User: How does this nanobody sit on its target, a WYL domain-containing protein from Sphingomonadales?
Target: MQQSPPDRRQTVETLSRAIAEWRMVNTTYNGEEMTLAPHQLFLRHDAMFVGAFNPGKNWRGPDDYRLSFFNLAGLGEVQIQTRGFRPLADYDGALPRPEDRSLFTLEPA
Starting design: EVQLVESGGGLVQAGGSLRLSCVASGITSSIGSMAWYRQPPGNERDWVATILEDLEIYADSVKGRFTVSRDNAKNTLYLQMNSLEPEDTATYYCWDPSRLIWGQGTLVTVSS

The predicted pose of the binder on its target:
Amino acid sequence: MQQSPPDRRQTVETLSRAIAEWRMVNTTYNGEEMTLAPHQLFLRHDAMFVGAFNPGKNWRGPDDYRLSFFNLAGLGEVQIQTRGFRPLADYDGALPRPEDRSLFTLEPA
Amino acid sequence: EVQLVESGGGLVQAGGSLRLSCVASGITSSIGSMAWYRQPPGNERDWVATILEDLEIYADSVKGRFTVSRDNAKNTLYLQMNSLEPEDTATYYCWDPSRLIWGQGTLVTVSS
Repeated sequence: MQQSPPDRRQTVETLSRAIAEWRMVNTTYNGEEMTLAPHQLFLRHDAMFVGAFNPGKNWRGPDDYRLSFFNLAGLGEVQIQTRGFRPLADYDGALPRPEDRSLFTLEPA
Repeated sequence: EVQLVESGGGLVQAGGSLRLSCVASGITSSIGSMAWYRQPPGNERDWVATILEDLEIYADSVKGRFTVSRDNAKNTLYLQMNSLEPEDTATYYCWDPSRLIWGQGTLVTVSS
């Protein structure tokens, strides 16, 4: 019996659409449900990550907002929402590490 | 230094077709993804299509009518636009997200 791997292609397609159209997504990460504002997709070696703002975190205020980084291997099904988002005001397209390679990003301010 | 140069825009009647090209000028290798955006007169820039490795991803408004492709040997991104409608009138831009650069755009005008 052949087990199906996670559908990485559909996850990438959905996240890319959400990034391009500034749409929120619902998903799970390592089993925990969350709603995210995805900003960028990138590769770290052979692993794919999404950089996303998680409004559900306990932020002190807008000056402390920052992206969190999620390995796509830990994501459950990604569901694009009708609810939109505005990119973080200080988003500049920067990647977390020098070896990271951009795959897709919304336009920095 | 890499620059993106779009071409192939012009005036076409509704129902017609156009093929846009985006050539990276300068010596470089294609990487990651490339995308097409468009800016209708007096409006914000809208996403059209992205090609990422072997994935082709389209905005709903163009799905089934437009096809994005690329030729890595020529460092060229293409947009085949069929069944054009007046609402497709816009300046079309290519976007390289890894370099954070836009092309200068090519105007497409679709007459009714």

Model: All structures and binding effects here are computed, not measured. Numbering is sequential along each chain, not an antibody scheme.

The binder's Leu55, Ile57 and framework Trp47 lie along a target helix running through Arg9 to Glu21, where binder Asp54 and Asp60 form salt bridges with Arg9 and Arg17. On a target strand, Leu103 meets the binder's Ser33 and Leu52, and Phe104 meets Thr50 and Pro97. The binder's Trp95, Leu100 and Trp102 cover the target's Glu107–Pro108 loop.

User: Is L55K likely to strengthen binding?

Model: No, it probably weakens it greatly. Leu55, in CDR2, rests against the target's Arg9 and Val12, whereas the lysine candidate has no reliable placement. A positive charge plausibly suits neither the arginine nor the nonpolar valine.

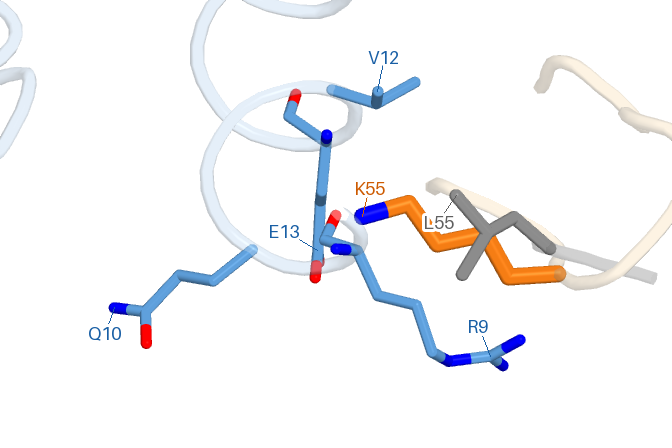
L55K laid onto the earlier pose near target Arg9 and Val12, with the old side chain gray, the new one orange and target residues blue. Dashes in these pictures mark polar contacts in a single prediction; a bond that most other predictions lack is treated as absent in the text.

User: How is predicted binding affected by W95Y?

Model: Very negatively. Trp95, in CDR3, hydrogen-bonds to the target's Thr105 backbone and lies against Glu107 and Pro108. With tyrosine, the complex becomes uncertain. The smaller ring probably cannot supply both that bond and that coverage.

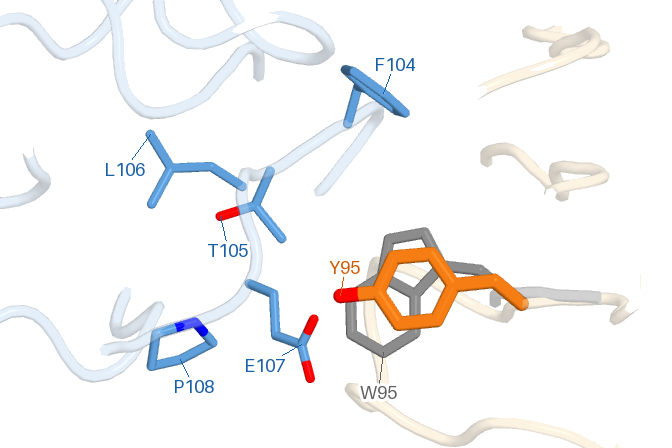
W95Y beside target Thr105, Glu107 and Pro108.

User: Is the L55F variant expected to bind more tightly than the best design so far?

Model: No, much less tightly. Phenylalanine keeps leucine's contacts with the target's Arg9 and Val12. Elsewhere, binder Glu53 gains a salt bridge with target Arg101, while binder Ser33 loses its backbone-to-backbone hydrogen bond with Leu103. These shifts do not readily explain so large a drop.

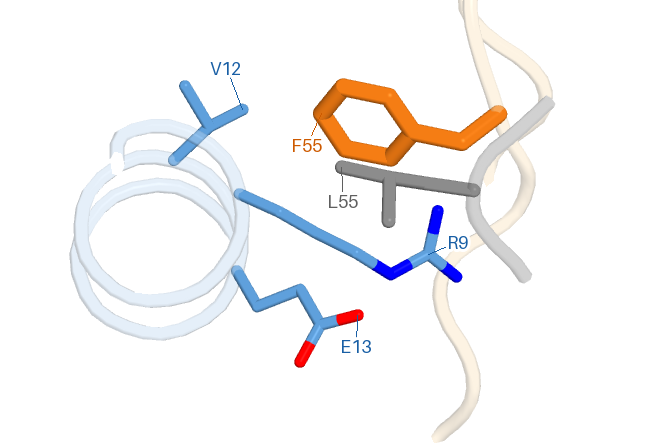
L55F beside target Arg9, Val12 and Glu13.

User: For predicted binding, is S30E/L55Y/S98E an upgrade or a downgrade?

Model: An upgrade, and all three edits carry forward. Tyr55 still lies against the target's Arg9 and Val12. Position 30 in CDR1 has no stable contact before or after, and position 98 in CDR3 only grazes target Ser102 either way. The binder's Ser33 and Glu53 now lean on Leu103, and its Ile57 on Ser16, although Ser33 loses the same backbone bond. Tyrosine's hydroxyl or the added negative charges might explain the contrast with phenylalanine, but no edit can be credited separately.

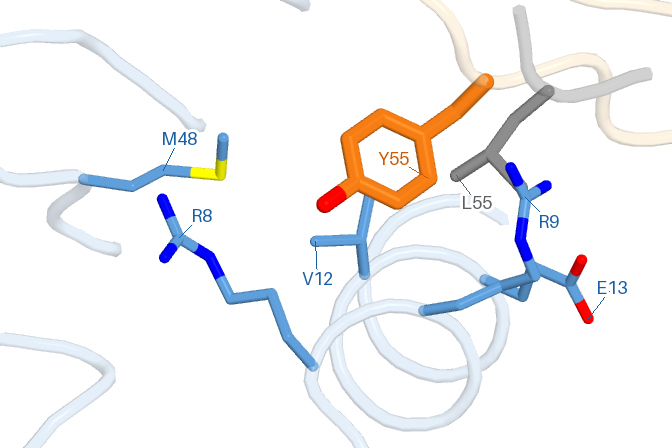
L55Y among target Arg8, Arg9, Val12, Glu13 and Met48.

User: Is modelled binding better after S33G, or not?

Model: Better, yes, so the glycine stays. Ser33, in CDR1, touches the target's Leu103 and hydrogen-bonds to its backbone. Glycine gives up that bond and hardly reaches Leu103, but binder Glu98 now settles against target Ser102. Removing the side chain may let the surrounding loops fit the strand more closely.

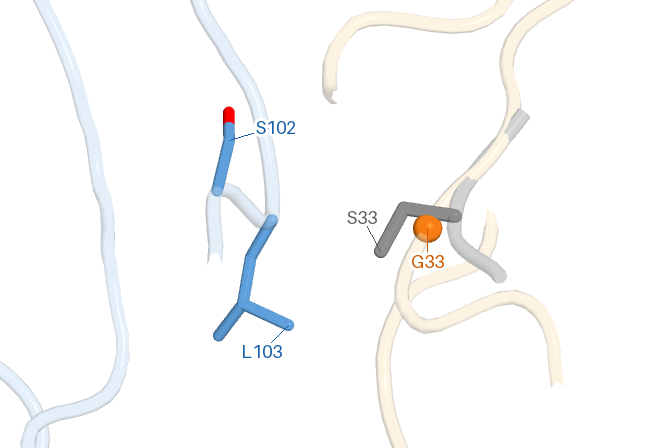
S33G next to target Ser102 and Leu103.

User: Predict the direction in which I31F/E53H/I57L shifts affinity.

Model: Downward; affinity likely drops sharply. Beforehand, the binder's Ile31 brushes target Arg101, Glu53 rests on Leu103, and Ile57 spans Glu13, Ser16 and Arg17. Afterward, no dependable binding arrangement emerges. Added bulk, a lost charge or altered branching against the helix could each be responsible.

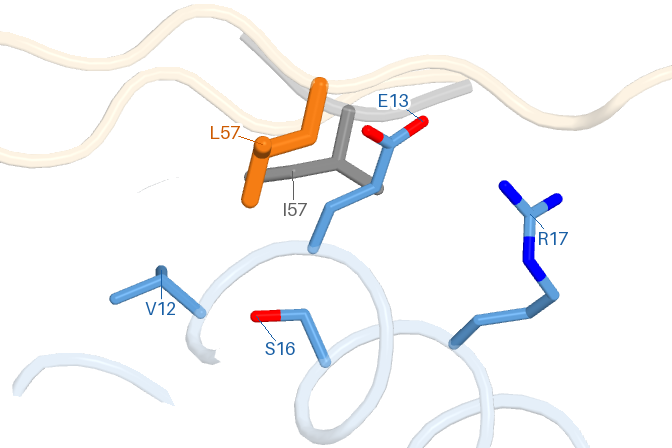
I57L near target Val12, Glu13, Ser16 and Arg17.

User: Is L52I likely to strengthen binding?

Model: No, it is probably neutral, so Leu52 stays. Isoleucine keeps this CDR2 position's contact with target Leu103 and adds Phe104, while binder Glu53 loses touch with Leu103. The hydrophobic patch seems to accept either isomer.

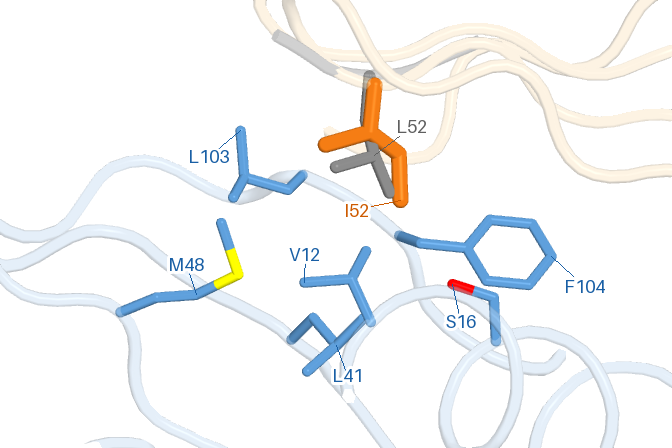
L52I near target Leu41, Met48, Leu103 and Phe104.

User: How is predicted binding affected by G32L?

Model: Positively, and this candidate becomes the best design so far. Gly32, in CDR1, only skims the target's Arg101 and Leu103, whereas leucine lies against both. Binder Glu98 also gains contact with Arg101, and Trp95 with Pro108. Leucine probably fills empty space beside Leu103 and the arginine's hydrocarbon stem, outweighing any repulsion as binder Arg99 comes near Arg101.

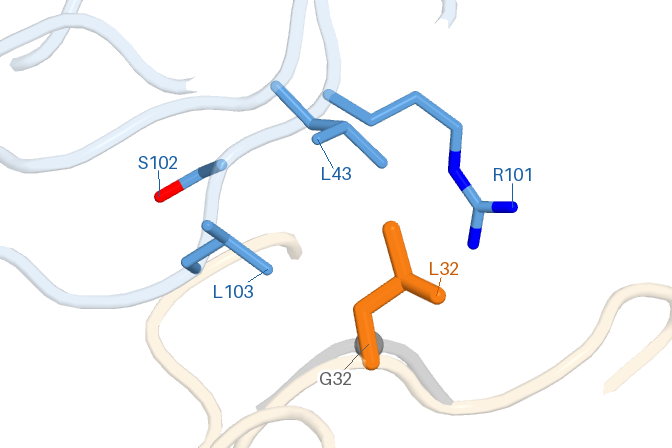
G32L among target Leu43, Arg101, Ser102 and Leu103.

User: Is the P97W variant expected to bind more tightly than the best design so far?

Model: No, far less tightly. Pro97, in CDR3, sits against the target's Leu103 and Phe104, and its backbone hydrogen-bonds to Ser102. The tryptophan candidate cannot be placed with confidence. The large ring probably crowds the strand, and losing proline's rigidity may reshape the loop.

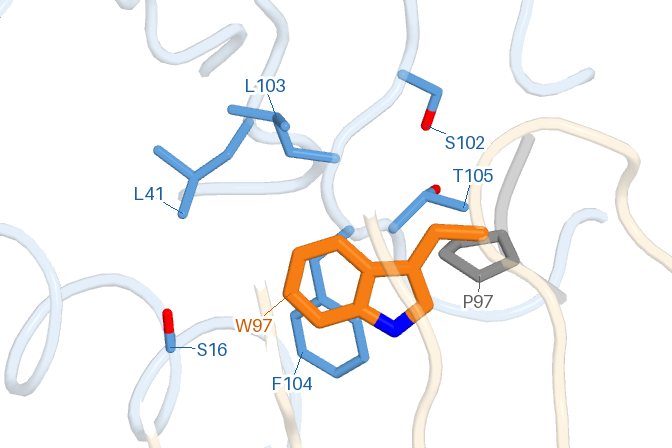
P97W laid onto the earlier pose, near target Ser102, Leu103 and Phe104.

User: For predicted binding, is S29Y an upgrade or a downgrade?

Model: Neither; it is a sideways move and is not kept. Serine and tyrosine alike make only glancing contact with target Arg101. This CDR1 position seems too peripheral for the ring to help.

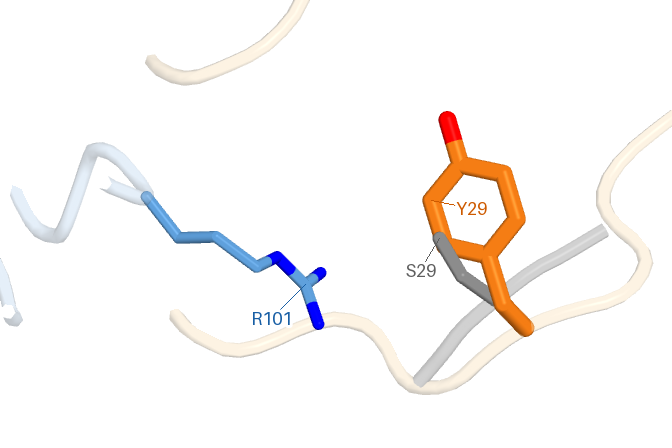
S29Y near target Arg101.

User: Is modelled binding better after Y55S/E56T/L100I, or not?

Model: No, it is worse. Tyr55 covers the target's Arg9 and Val12, while serine merely grazes them and Glu13. Binder position 56 stays at the fringe of Glu13, and position 100 keeps its contact with Pro108. Lost coverage of the helix is the likeliest cause, though the edits are not separated.

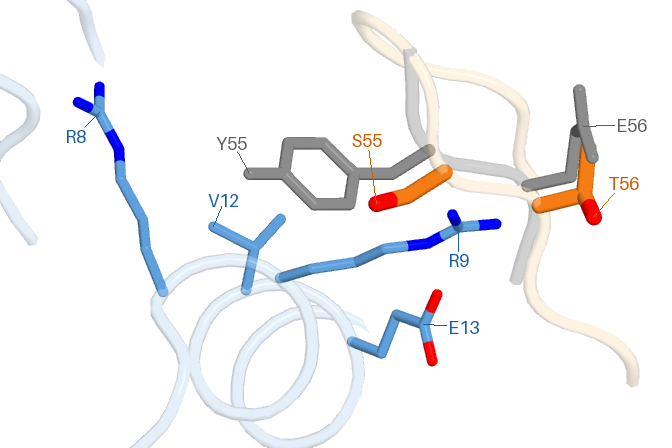
Y55S/E56T beside target Arg8, Arg9, Val12 and Glu13.

User: Predict the direction in which L52I shifts affinity now that Leu32 is present.

Model: Neither direction; affinity is likely unchanged, and leucine stays. Isoleucine again reaches target Phe104 as well as Leu103, so an extra contact need not bring an advantage.

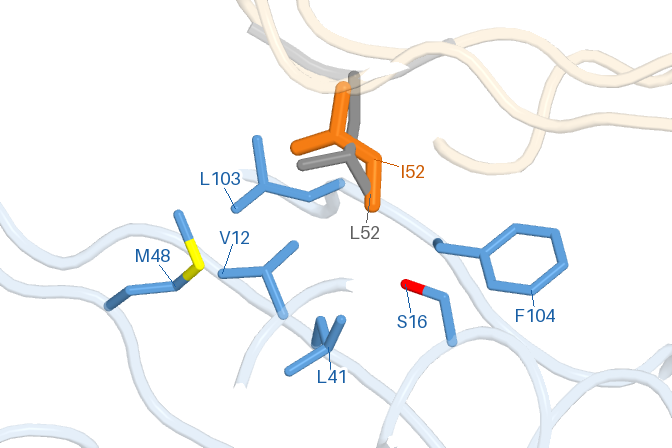
L52I with target Val12, Leu41, Leu103 and Phe104.

User: Is L32M/D54N/I57F likely to strengthen binding?

Model: No, it probably weakens it. Met32 keeps leucine's contacts with the target's Arg101 and Leu103, and Asn54 loses aspartate's faint touch on Arg9. Phe57 extends isoleucine's reach from Glu13 and Ser16 to Arg9 and Val12. The binder's Glu56 and Tyr58 gain backbone hydrogen bonds to Arg9 and Arg17, and its Lys63 pairs with Glu13, but Trp47 leaves Glu21. The contacts, mostly gains, do not explain the decline.

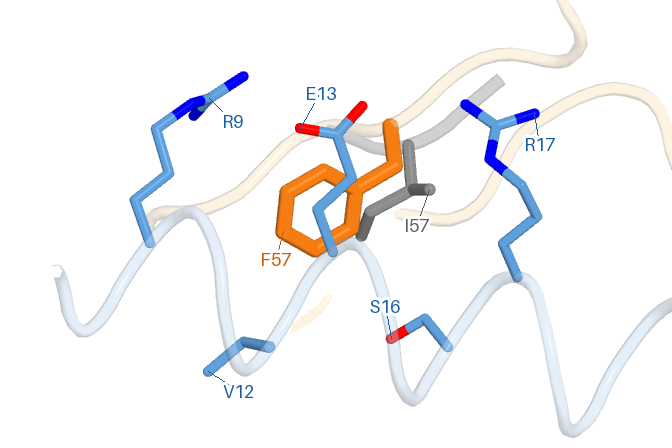
I57F along target Arg9, Val12, Glu13, Ser16 and Arg17.

User: How is predicted binding affected by L52F/Y55D/L100V?

Model: Very negatively. The binder's Leu52, Tyr55 and Leu100 rest on target Leu103, Arg9 with Val12, and Pro108, respectively. Changing them together leaves no credible bound position. Phenylalanine may crowd the strand, aspartate may cover Val12 poorly and valine may fall short, but the blame cannot be assigned.

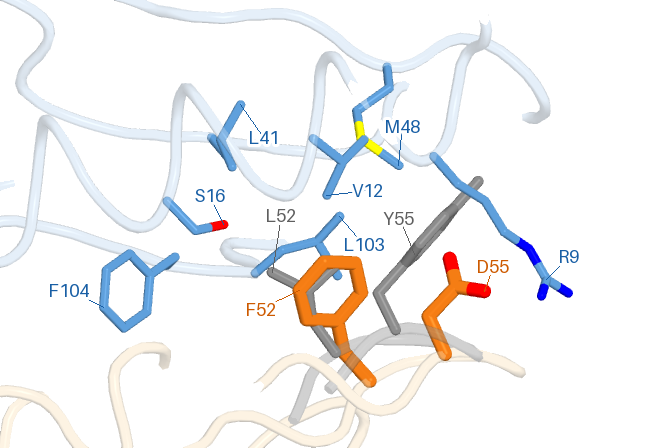
L52F/Y55D near target Arg9, Val12, Leu103 and Phe104.

User: Is the G33I variant expected to bind more tightly than the best design so far?

Model: No, much less tightly. Gly33 just brushes target Leu103, and with isoleucine the binder's placement becomes unreliable. The light contact probably reflects a narrow gap that cannot take a branched side chain.

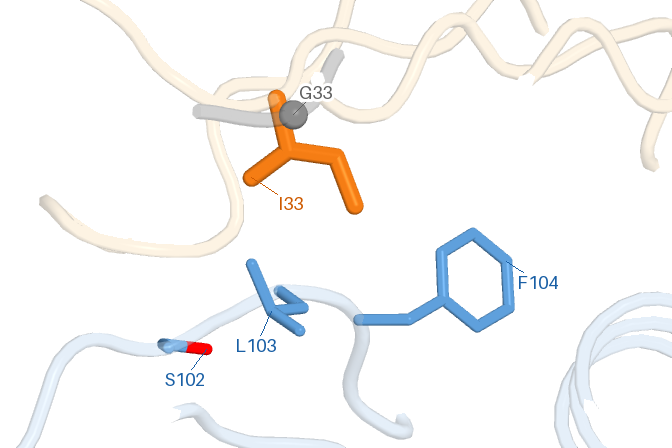
G33I beside target Ser102, Leu103 and Phe104.

User: For predicted binding, is G33W an upgrade or a downgrade?

Model: A large downgrade. Glycine's slight contact with target Leu103 again gives way to an uncertain complex. Serine fits here, glycine does better and both bulky residues fare badly, which suggests a size limit.

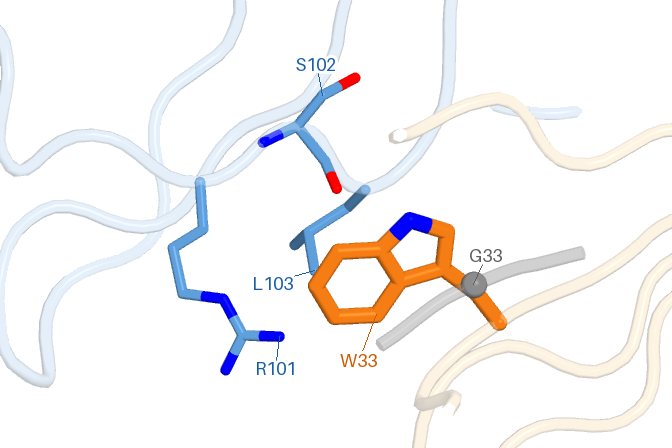
G33W beside target Arg101, Ser102 and Leu103.

User: Is modelled binding better after A59D, or not?

Model: Not better; it is about unchanged, so the alanine stays. Ala59, in CDR2, skims target Glu21, and aspartate puts a like charge near it. Binder Trp47 loses contact with Glu21, while Tyr58 gains a backbone hydrogen bond to Arg17. These effects may offset one another.

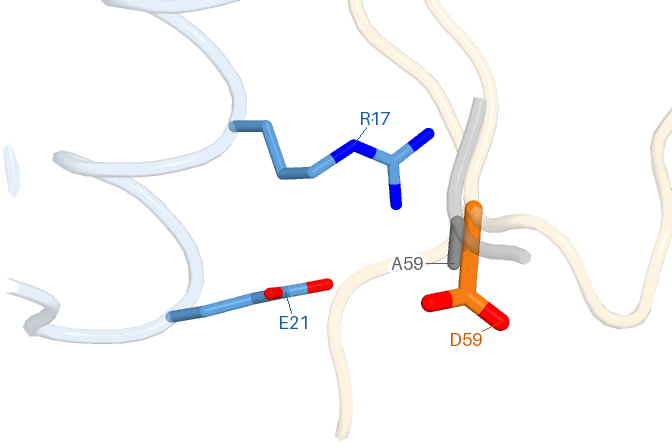
A59D near target Arg17 and Glu21.

User: Predict the direction in which D54N alone shifts affinity.

Model: Neither direction; affinity is likely unchanged, and the edit is not kept. Both residues only brush target Arg9, so the starting salt bridge no longer features. This suggests that the decline with L32M/D54N/I57F owes more to the other edits, or to the combination.

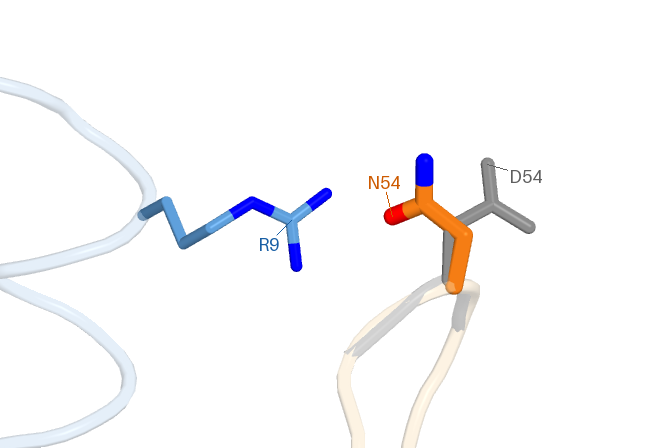
D54N near target Arg9.

User: Which design comes out best?

Model: The one carrying S30E/G32L/S33G/L55Y/S98E, with a confidently modelled interface and far better predicted binding than the start. In its final model, Glu98 forms a salt bridge with target Arg101, and the backbone of Glu30 hydrogen-bonds to that same arginine.
Final design: EVQLVESGGGLVQAGGSLRLSCVASGITSEILGMAWYRQPPGNERDWVATILEDYEIYADSVKGRFTVSRDNAKNTLYLQMNSLEPEDTATYYCWDPERLIWGQGTLVTVSS

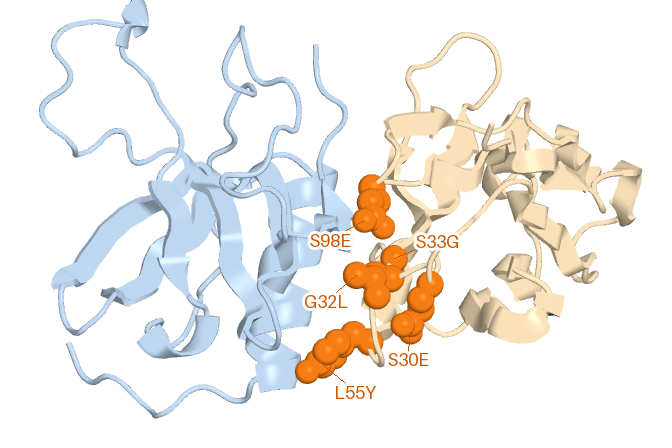
The whole final complex, target pale blue and binder pale orange, with side chains that differ from the start as orange spheres.

User: What does this target want from a binder?

Model: Along the target's Arg101–Phe104 strand, the predictions favor a close, largely hydrophobic fit: leucine at binder position 32, glycine at 33, leucine or isoleucine at 52, and proline at 97. At the Thr105–Pro108 stretch, they favor keeping Trp95 for its hydrogen bond and broad ring, flanked by Leu100 and Trp102.

On the helix, the best design uses Tyr55 over target Arg9 and Val12, Ile57 over Glu13 and Ser16, and Trp47 and Asp60 at Arg17. Tyr55 and the glutamates at binder positions 30 and 98 are supported only as a set, while Trp47, Asp60 and Trp102 are never varied.

The predictions argue against bulk at binder position 33, tryptophan at 97, tyrosine at 95, and lysine or phenylalanine at 55. Small polar residues at 55 also fare poorly, though only in combinations. The edits at 29, 54 and 59, on the rim of the interface, make little predicted difference on their own.